Scientist: The target is a bacterial peptidyl-prolyl cis-trans isomerase, and the binder is a nanobody, numbered sequentially along its chain.

Target: MSTDNVDELQVIDHTQGEGDEAVSGKSIVVHYSGWLYDEVGTDNKGSKFDSSLDRNDPFSFVLGAGMVIKGWDQGFAGMKVGGKRTLIIPADMGYGAAGAGGVIPPNATLVFEVELLEVRG

Starting nanobody: QVQLQESGGGLVQAGGSLRLSCAASGRTDKILVLGWFRQAPGTEREFVAAINIGLDATYYADSVKGRFTISIDKAKNTVYLQMNSLKPEDTAVYYCAAALHLIPRDNYEYWGQGTQVTVSS

Backbone model:
């Protein structure tokens, strides 16, 4: 069903951080906002589906542990605290044909704007 | 933690209506999505409807679109499922579920005990 030409993870750095580096195996704390991909939308953003900023609720996870979608496990690697990125995530590195929670449709390409807040052990 | 309690199930004739309620308690300020799932004997649990609380966005399985309406009373932390034009195939145990994040691969972390809906022909 997807007609976009996004077939691999795209990582676009906006701000280089100066703090600790996100490496696989470490717990990291992030802010994010997520949209469905829209080829003709501003910054390829379609419908917003979540934002930790809107809820003032930073999200934490162990990087590279398979606890999150593949696009996140790969897309945060190498960020330093204070850094900001856009991640454009094809469906096979996102939620695939199953989608998520009834909220993310099948085969959706995703756009995330992310910020690394903290690297923990 | 989050606790969910469903009510409003029962026996109804085909073509009839029921309204299910799900009262959420505990750390309800952290809930991103409240959803309804159902499971008939011998089948997998299936998605019915969901509401993203912060965005007031609603989502429906194709099998219930136009017949079911999800809504929320944020002051009471209670989500409702208005089920109209009920069919025998809607017979199932209906579960309320809460997701605090969509990013984890297991999105819905909290589940109610379920309420039986039986639609007779």
């Amino acid at each position: 069903m997807s007609t976009d030409n996004v077939d691999e993870l795209q990582v676009i750095d906006h701000t280089q951080g100066e703090g600790d580096e996100a490496v696989s195996g470490k717990s990291i704390v992030v802010h994010y906002s997520g949209w469905l991909y829209d080829e003709v939308g501003t910054d390829n953003k379609g419908s917003k589906f979540d934002s930790s900023l809107d809820r003032n609720d930073p999200f934490s996870f162990v990087l590279g542990a398979g606890m999150v979608i593949k696009g996140w496990d790969q897309g945060f690697a190498g960020m330093k605290v204070g850094g900001k990125r856009t991640l454009i995530i094809p469906a096979d590195m996102g939620y695939g044909a199953a989608g998520a929670g009834g909220v993310i449709p099948p085969n959706a390409t995703l756009v995330f704007e992310v910020e690394l807040l903290e690297v923990r052990g | 933690q989050v606790q969910l309690q469903e009510s409003g199930g029962g026996l109804v004739q085909a073509g009839g209506s029921l309204r299910l309620s799900c009262a959420a308690s505990g750390r309800t300020d952290k809930i991103l999505v409240l959803g309804w799932f159902r499971q008939a004997p011998g089948t997998e649990r299936e998605f019915v409807a969901a509401i993203n609380i912060g965005l007031d966005a609603t989502y429906y399985a194709d099998s219930v679109k136009g017949r079911f309406t999800i809504s929320i009373d944020k002051a009471k932390n209670t989500v409702y499922l208005q089920m109209n034009s009920l069919k025998p195939e809607d017979t199932a145990v209906y579960y309320c579920a809460a997701a605090l994040h969509l990013i984890p691969r297991d999105n819905y972390e909290y589940w109610g005990q379920g309420t039986q809906v039986t639609v007779s022909s």

What does the site look like?

Colleague: The target has a hydrophobic pocket lined by Y32, F59, V68, W72 and F112, with Y95 alongside. Nearby are its charged D50, R55 and D57 and a glycine-rich loop from A100 to I104. Every structure and change in binding here is computed, not measured.

Scientist: Characterise the binding outcome of L32I with Y59P.

Colleague: Impaired binding is predicted, with no reliable pose. The binder's L32 normally lies against target D50 and R55, and its Y59 against target G102 and V103. Proline may distort the binder's backbone, but the two mutations can't be separated.

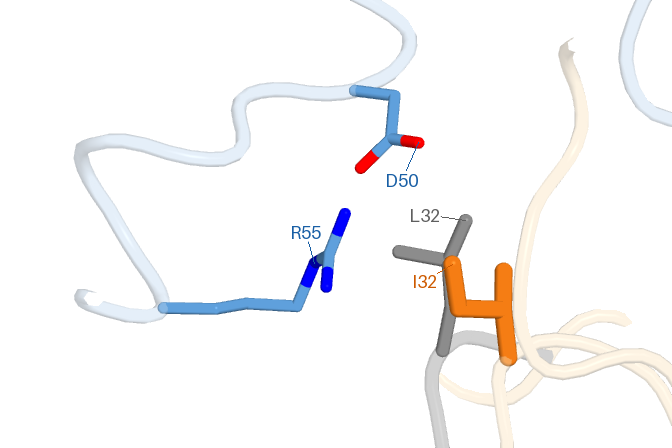
L32I near target D50 and R55, with the old side chain gray, the new one orange and target residues blue. The close-ups each come from a single predicted structure, whose polar contacts are dashed; some don't hold up in repeat predictions, and the text doesn't count them.

Scientist: Does the I103V, R105D, Y108W mutant show enhanced affinity over the baseline?

Colleague: No, predicted affinity is greatly diminished, and the pose is uncertain. All three change CDR3, where I103 fills the pocket, R105 pairs backbones with target M67, and Y108 hydrogen-bonds to the backbone of target G101. Any could be responsible.

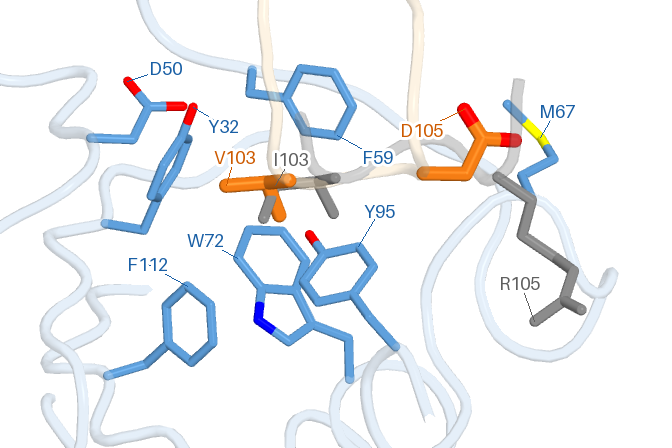
I103V and R105D, with target residues including F59, M67 and W72.

Scientist: Would D29F with N107P be considered an affinity-maturing change?

Colleague: Yes, it matures predicted affinity and becomes the baseline. Binder position 29 has no lasting target contact either way, and P107 only grazes target A100, which N107 rested against. The binder's H101 gains a hydrogen bond to target Y32. Proline might stiffen CDR3 helpfully, but neither mutation is isolated.

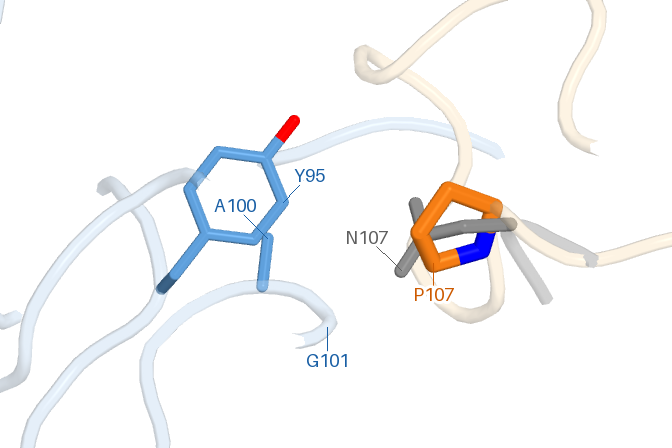
N107P beside target Y95, A100 and G101.

Scientist: Say what Y108E does to the interaction with the target.

Colleague: It loosens the modelled interaction drastically, leaving no dependable pose. The binder's tyrosine both covers target G101 and hydrogen-bonds to its backbone. Glutamate has no ring to lay over glycine and normally cannot donate that bond, which probably explains the loss.

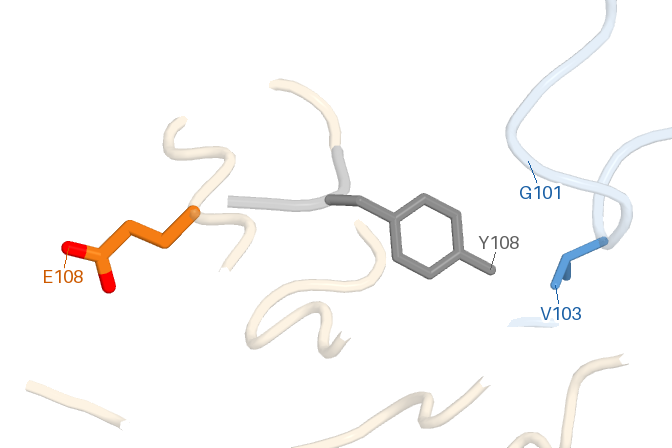
Y108E laid onto the earlier design's pose, near target G101 and V103.

Scientist: How would you characterise L102E with R105G?

Colleague: Predicted binding is severely impaired, and the binder can't be placed with confidence. Its L102 sits against target F49 and V103, while R105 runs along target G66 to V68. A charge in a greasy spot and a more flexible loop could each hurt.

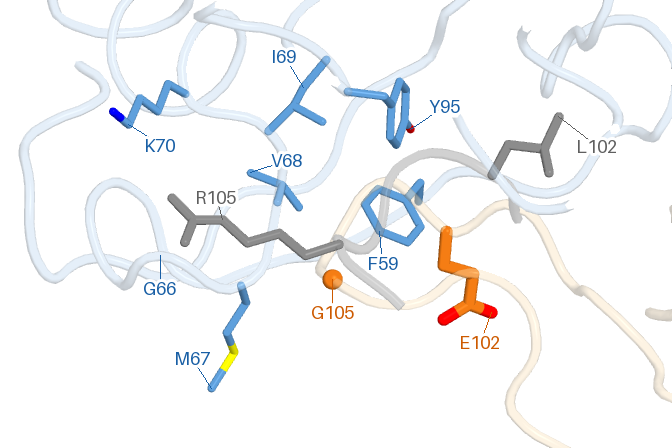
L102E and R105G laid onto the earlier design's pose, with target F59, G66 to K70 and Y95.

Scientist: Does the L32N, G54N, I103V mutant bind more strongly than the baseline?

Colleague: Yes, predicted affinity is enhanced, and all three carry forward. The binder's N32 hydrogen-bonds to target D50, which leucine's side chain cannot do, and N54 reaches target R55, where glycine had no steady contact. Its V103 stays in the pocket, though it misses target V68 here. Binder H101 and L102 also gain hydrogen bonds to target D57 and D50, respectively. The credit can't be divided, but valine can evidently be accommodated.

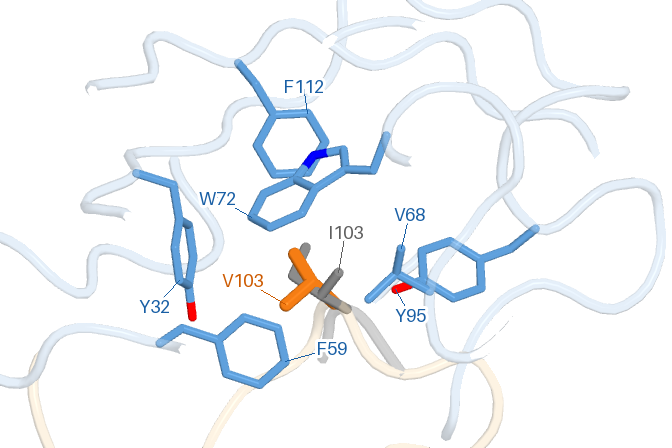
I103V among target Y32, F59, V68, W72, Y95 and F112.

Scientist: Would L55K count as affinity-maturing?

Colleague: No, it sharply erodes predicted affinity. The binder's leucine in CDR2 nestles against target K48 and F49, whereas lysine leaves F49 and only brushes K48. Binder N54 also loses target R55, and H101 its bond to target D57. Lost hydrophobic contact and repulsion between the lysines are plausible causes.

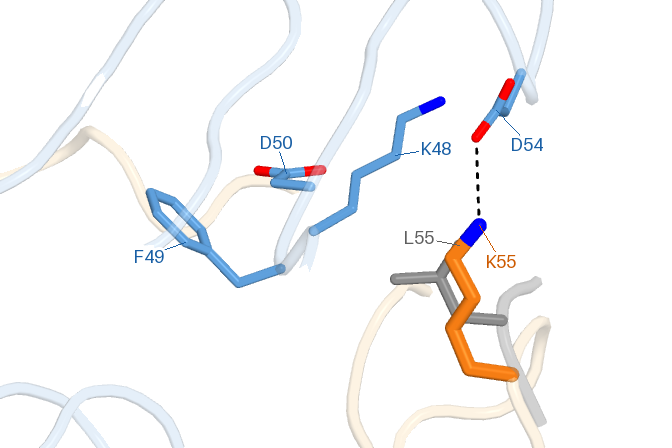
L55K near target K48, F49, D50 and D54.

Scientist: What do K30S, Y59F and R105H together do to the interaction?

Colleague: They loosen it greatly in the prediction. Serine gives up binder K30's salt bridge to target D57. The binder's F59 keeps target V103 but loses G102, and its H105 still bonds to the target backbone but no longer pairs with M67. Binder H101 loses contacts too, so the blame may be shared.

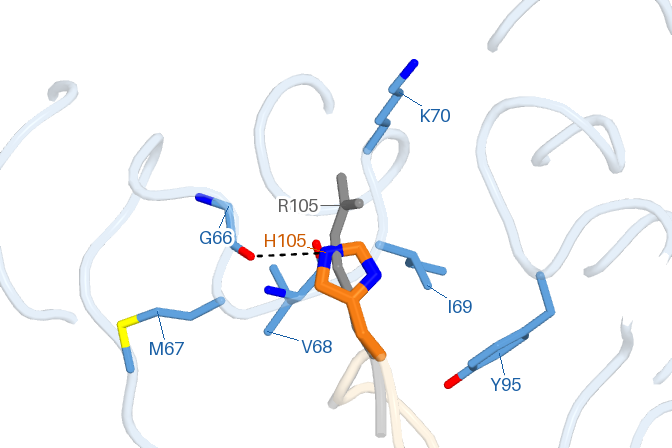
R105H alongside target G66 to K70 and Y95.

Scientist: Characterise the outcome of L102F.

Colleague: Improved binding is predicted, making this the baseline. The binder's phenylalanine keeps leucine's contacts with target F49, D50 and V103 and its backbone bonds to D50 and Y95, and adds A100. Binder P107 also settles against target A100. The larger ring seems to fill this space better, even though hydrogen bonds to target D57 and M67 are lost elsewhere.

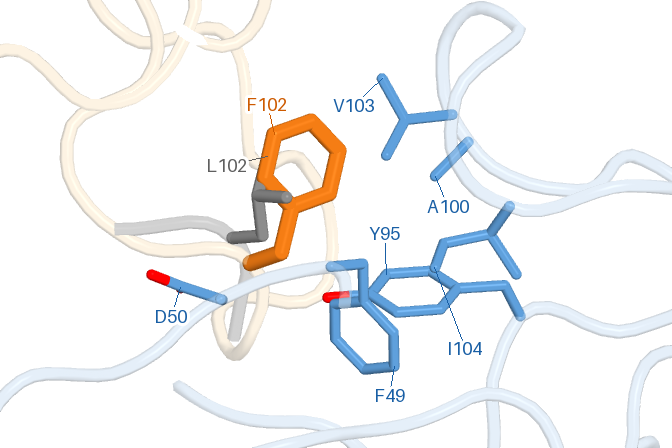
L102F among target F49, D50, Y95, A100, V103 and I104.

Scientist: Is affinity enhanced in the N54D, L100H mutant?

Colleague: No, it is predicted to diminish. The binder's new aspartate forms a salt bridge with target R55, which asparagine only grazed, but also comes close to the target's own D54. Binder H100 keeps leucine's backbone bond to target R55. Repulsion between the aspartates may offset the bridge, and some contacts with target V68, G102 and V103 disappear.

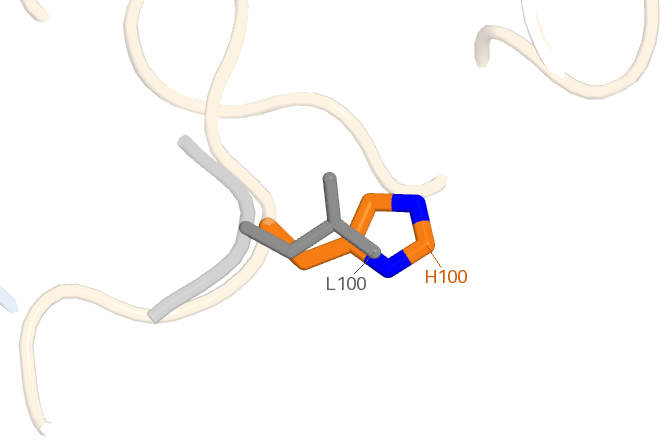
L100H, with no target residue close enough to be drawn.

Scientist: Would Y59V with P104D mature affinity?

Colleague: No, predicted affinity stays about flat, so the baseline stands. The binder's V59 keeps target G102 but loses V103. Its D104 gives up proline's contact with target F59 while retaining the backbone bond to Y95. Binder H101 and F102 lose hydrogen bonds, and R105 regains its pairing with target M67. The contacts don't clearly explain the tie.

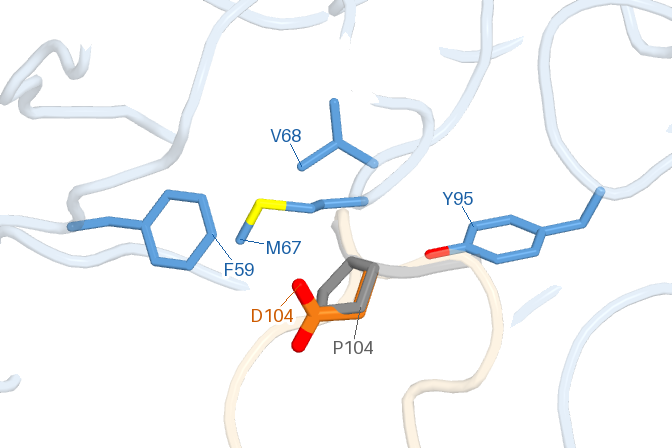
P104D near target F59, M67, V68 and Y95.

Scientist: Say what I31W, N32Y and Y59V do to the interaction.

Colleague: They are expected to loosen it greatly. The binder's W31 loses isoleucine's faint contact with target R55, and its V59 hardly reaches target G102. Tyrosine at binder position 32 trades the hydrogen bond to target D50 for one to the F49 backbone, and binder K30 loses its salt bridge. Since Y59V also appears in a neutral mutant, the bulky CDR1 pair is the likelier cause.

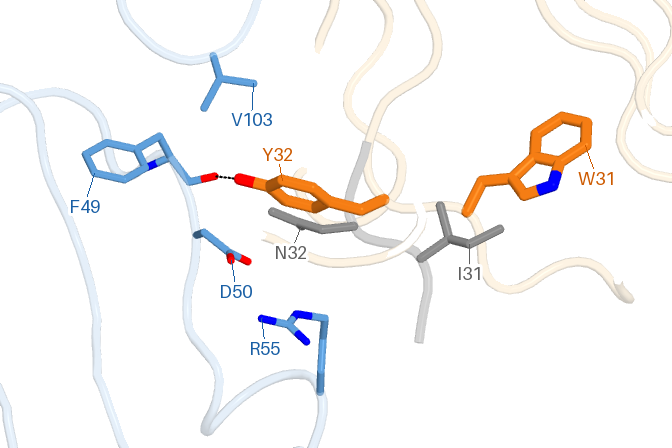
N32Y and I31W near target F49, D50, R55 and V103.

Scientist: Characterise the binding outcome of V103I with P104Y.

Colleague: Binding improves in the prediction, and both join the baseline. The binder's restored isoleucine touches the same pocket residues as valine, perhaps more snugly. Its Y104 keeps proline's contact with target F59 and adds M67, while R105 pairs with that methionine's backbone again. Broader hydrophobic coverage is a reasonable explanation, though either mutation could supply it.

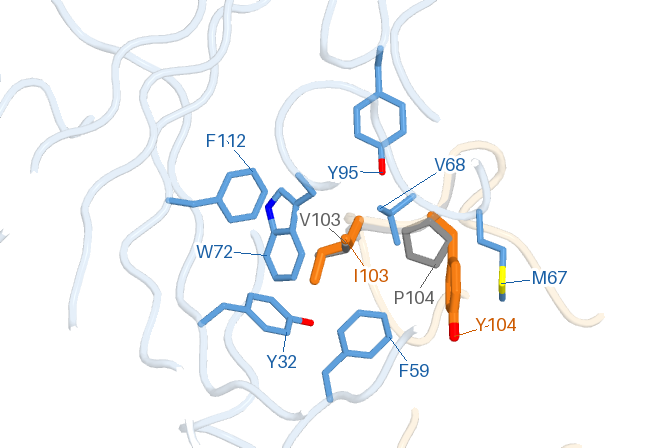
V103I and P104Y, with target residues including F59, M67, V68 and W72.

Scientist: Does the Y59Q, P107M, Y108D mutant show enhanced affinity?

Colleague: No, predicted affinity falls steeply, and no trustworthy pose emerges. The binder's Y59, P107 and Y108 all lie against the target's glycine-rich loop, with P107 also touching target Y95. An acid at binder position 108 echoes Y108E, though all three may contribute.

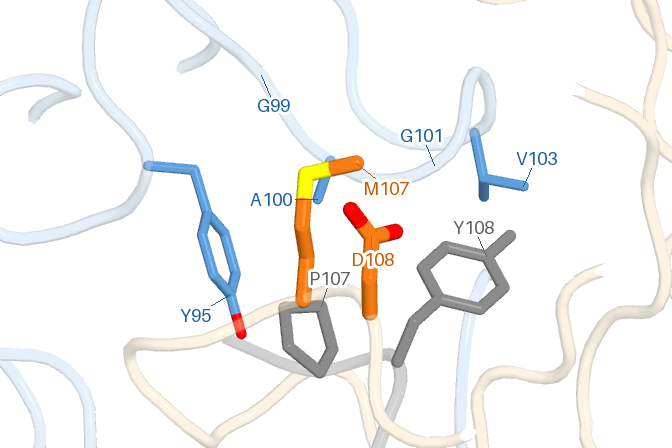
P107M and Y108D near target Y95, G99 to G101 and V103.

Scientist: Would Y59K with I103L be affinity-maturing?

Colleague: No, it heavily erodes predicted affinity. The binder's K59 loses target V103 and scarcely meets G102. Its L103 keeps its backbone bonds but loses target V68 and F112. The pocket may prefer the branching near the backbone that isoleucine and valine share, though the lysine confounds that reading.

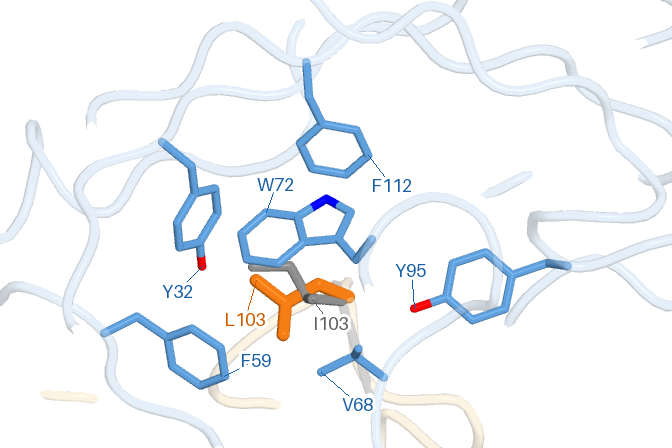
I103L among target Y32, F59, V68, W72, Y95 and F112.

Scientist: Which design comes out best overall?

Colleague: The one carrying D29F, L32N, G54N, L102F, P104Y and N107P, with I103 back as it began. It has a confidently modelled interface and is predicted to bind far better than the start.

Final nanobody: QVQLQESGGGLVQAGGSLRLSCAASGRTFKINVLGWFRQAPGTEREFVAAININLDATYYADSVKGRFTISIDKAKNTVYLQMNSLKPEDTAVYYCAAALHFIYRDPYEYWGQGTQVTVSS

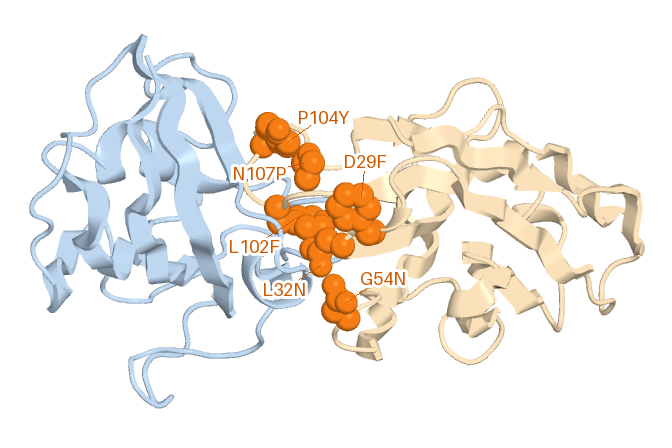
The final complex, with the target pale blue, the binder pale orange and side chains that differ from the start as orange spheres.

Scientist: So what does this target want from a binder?

Colleague: The predictions favor a hydrophobic CDR3 tip: isoleucine or valine at binder position 103 in the pocket, flanked by aromatics at 102 and 104, with backbone bonds to target Y95. They also favor binder R105 along target G66 to V68, Y108 over target G101, and a hydrophobic L55 against target F49. On the charged side, they favor binder K30 opposite target D57 and a small polar N32 facing target D50.

The clearest things to avoid in the binder are an acid at 108 and lysine at 55. Combined mutants also caution against acids at 54, 102 and 105, leucine at 103, and bulky rings at 31 and 32. Tyrosine remains the safest choice at 59, since no mutant replacing it improves predicted binding.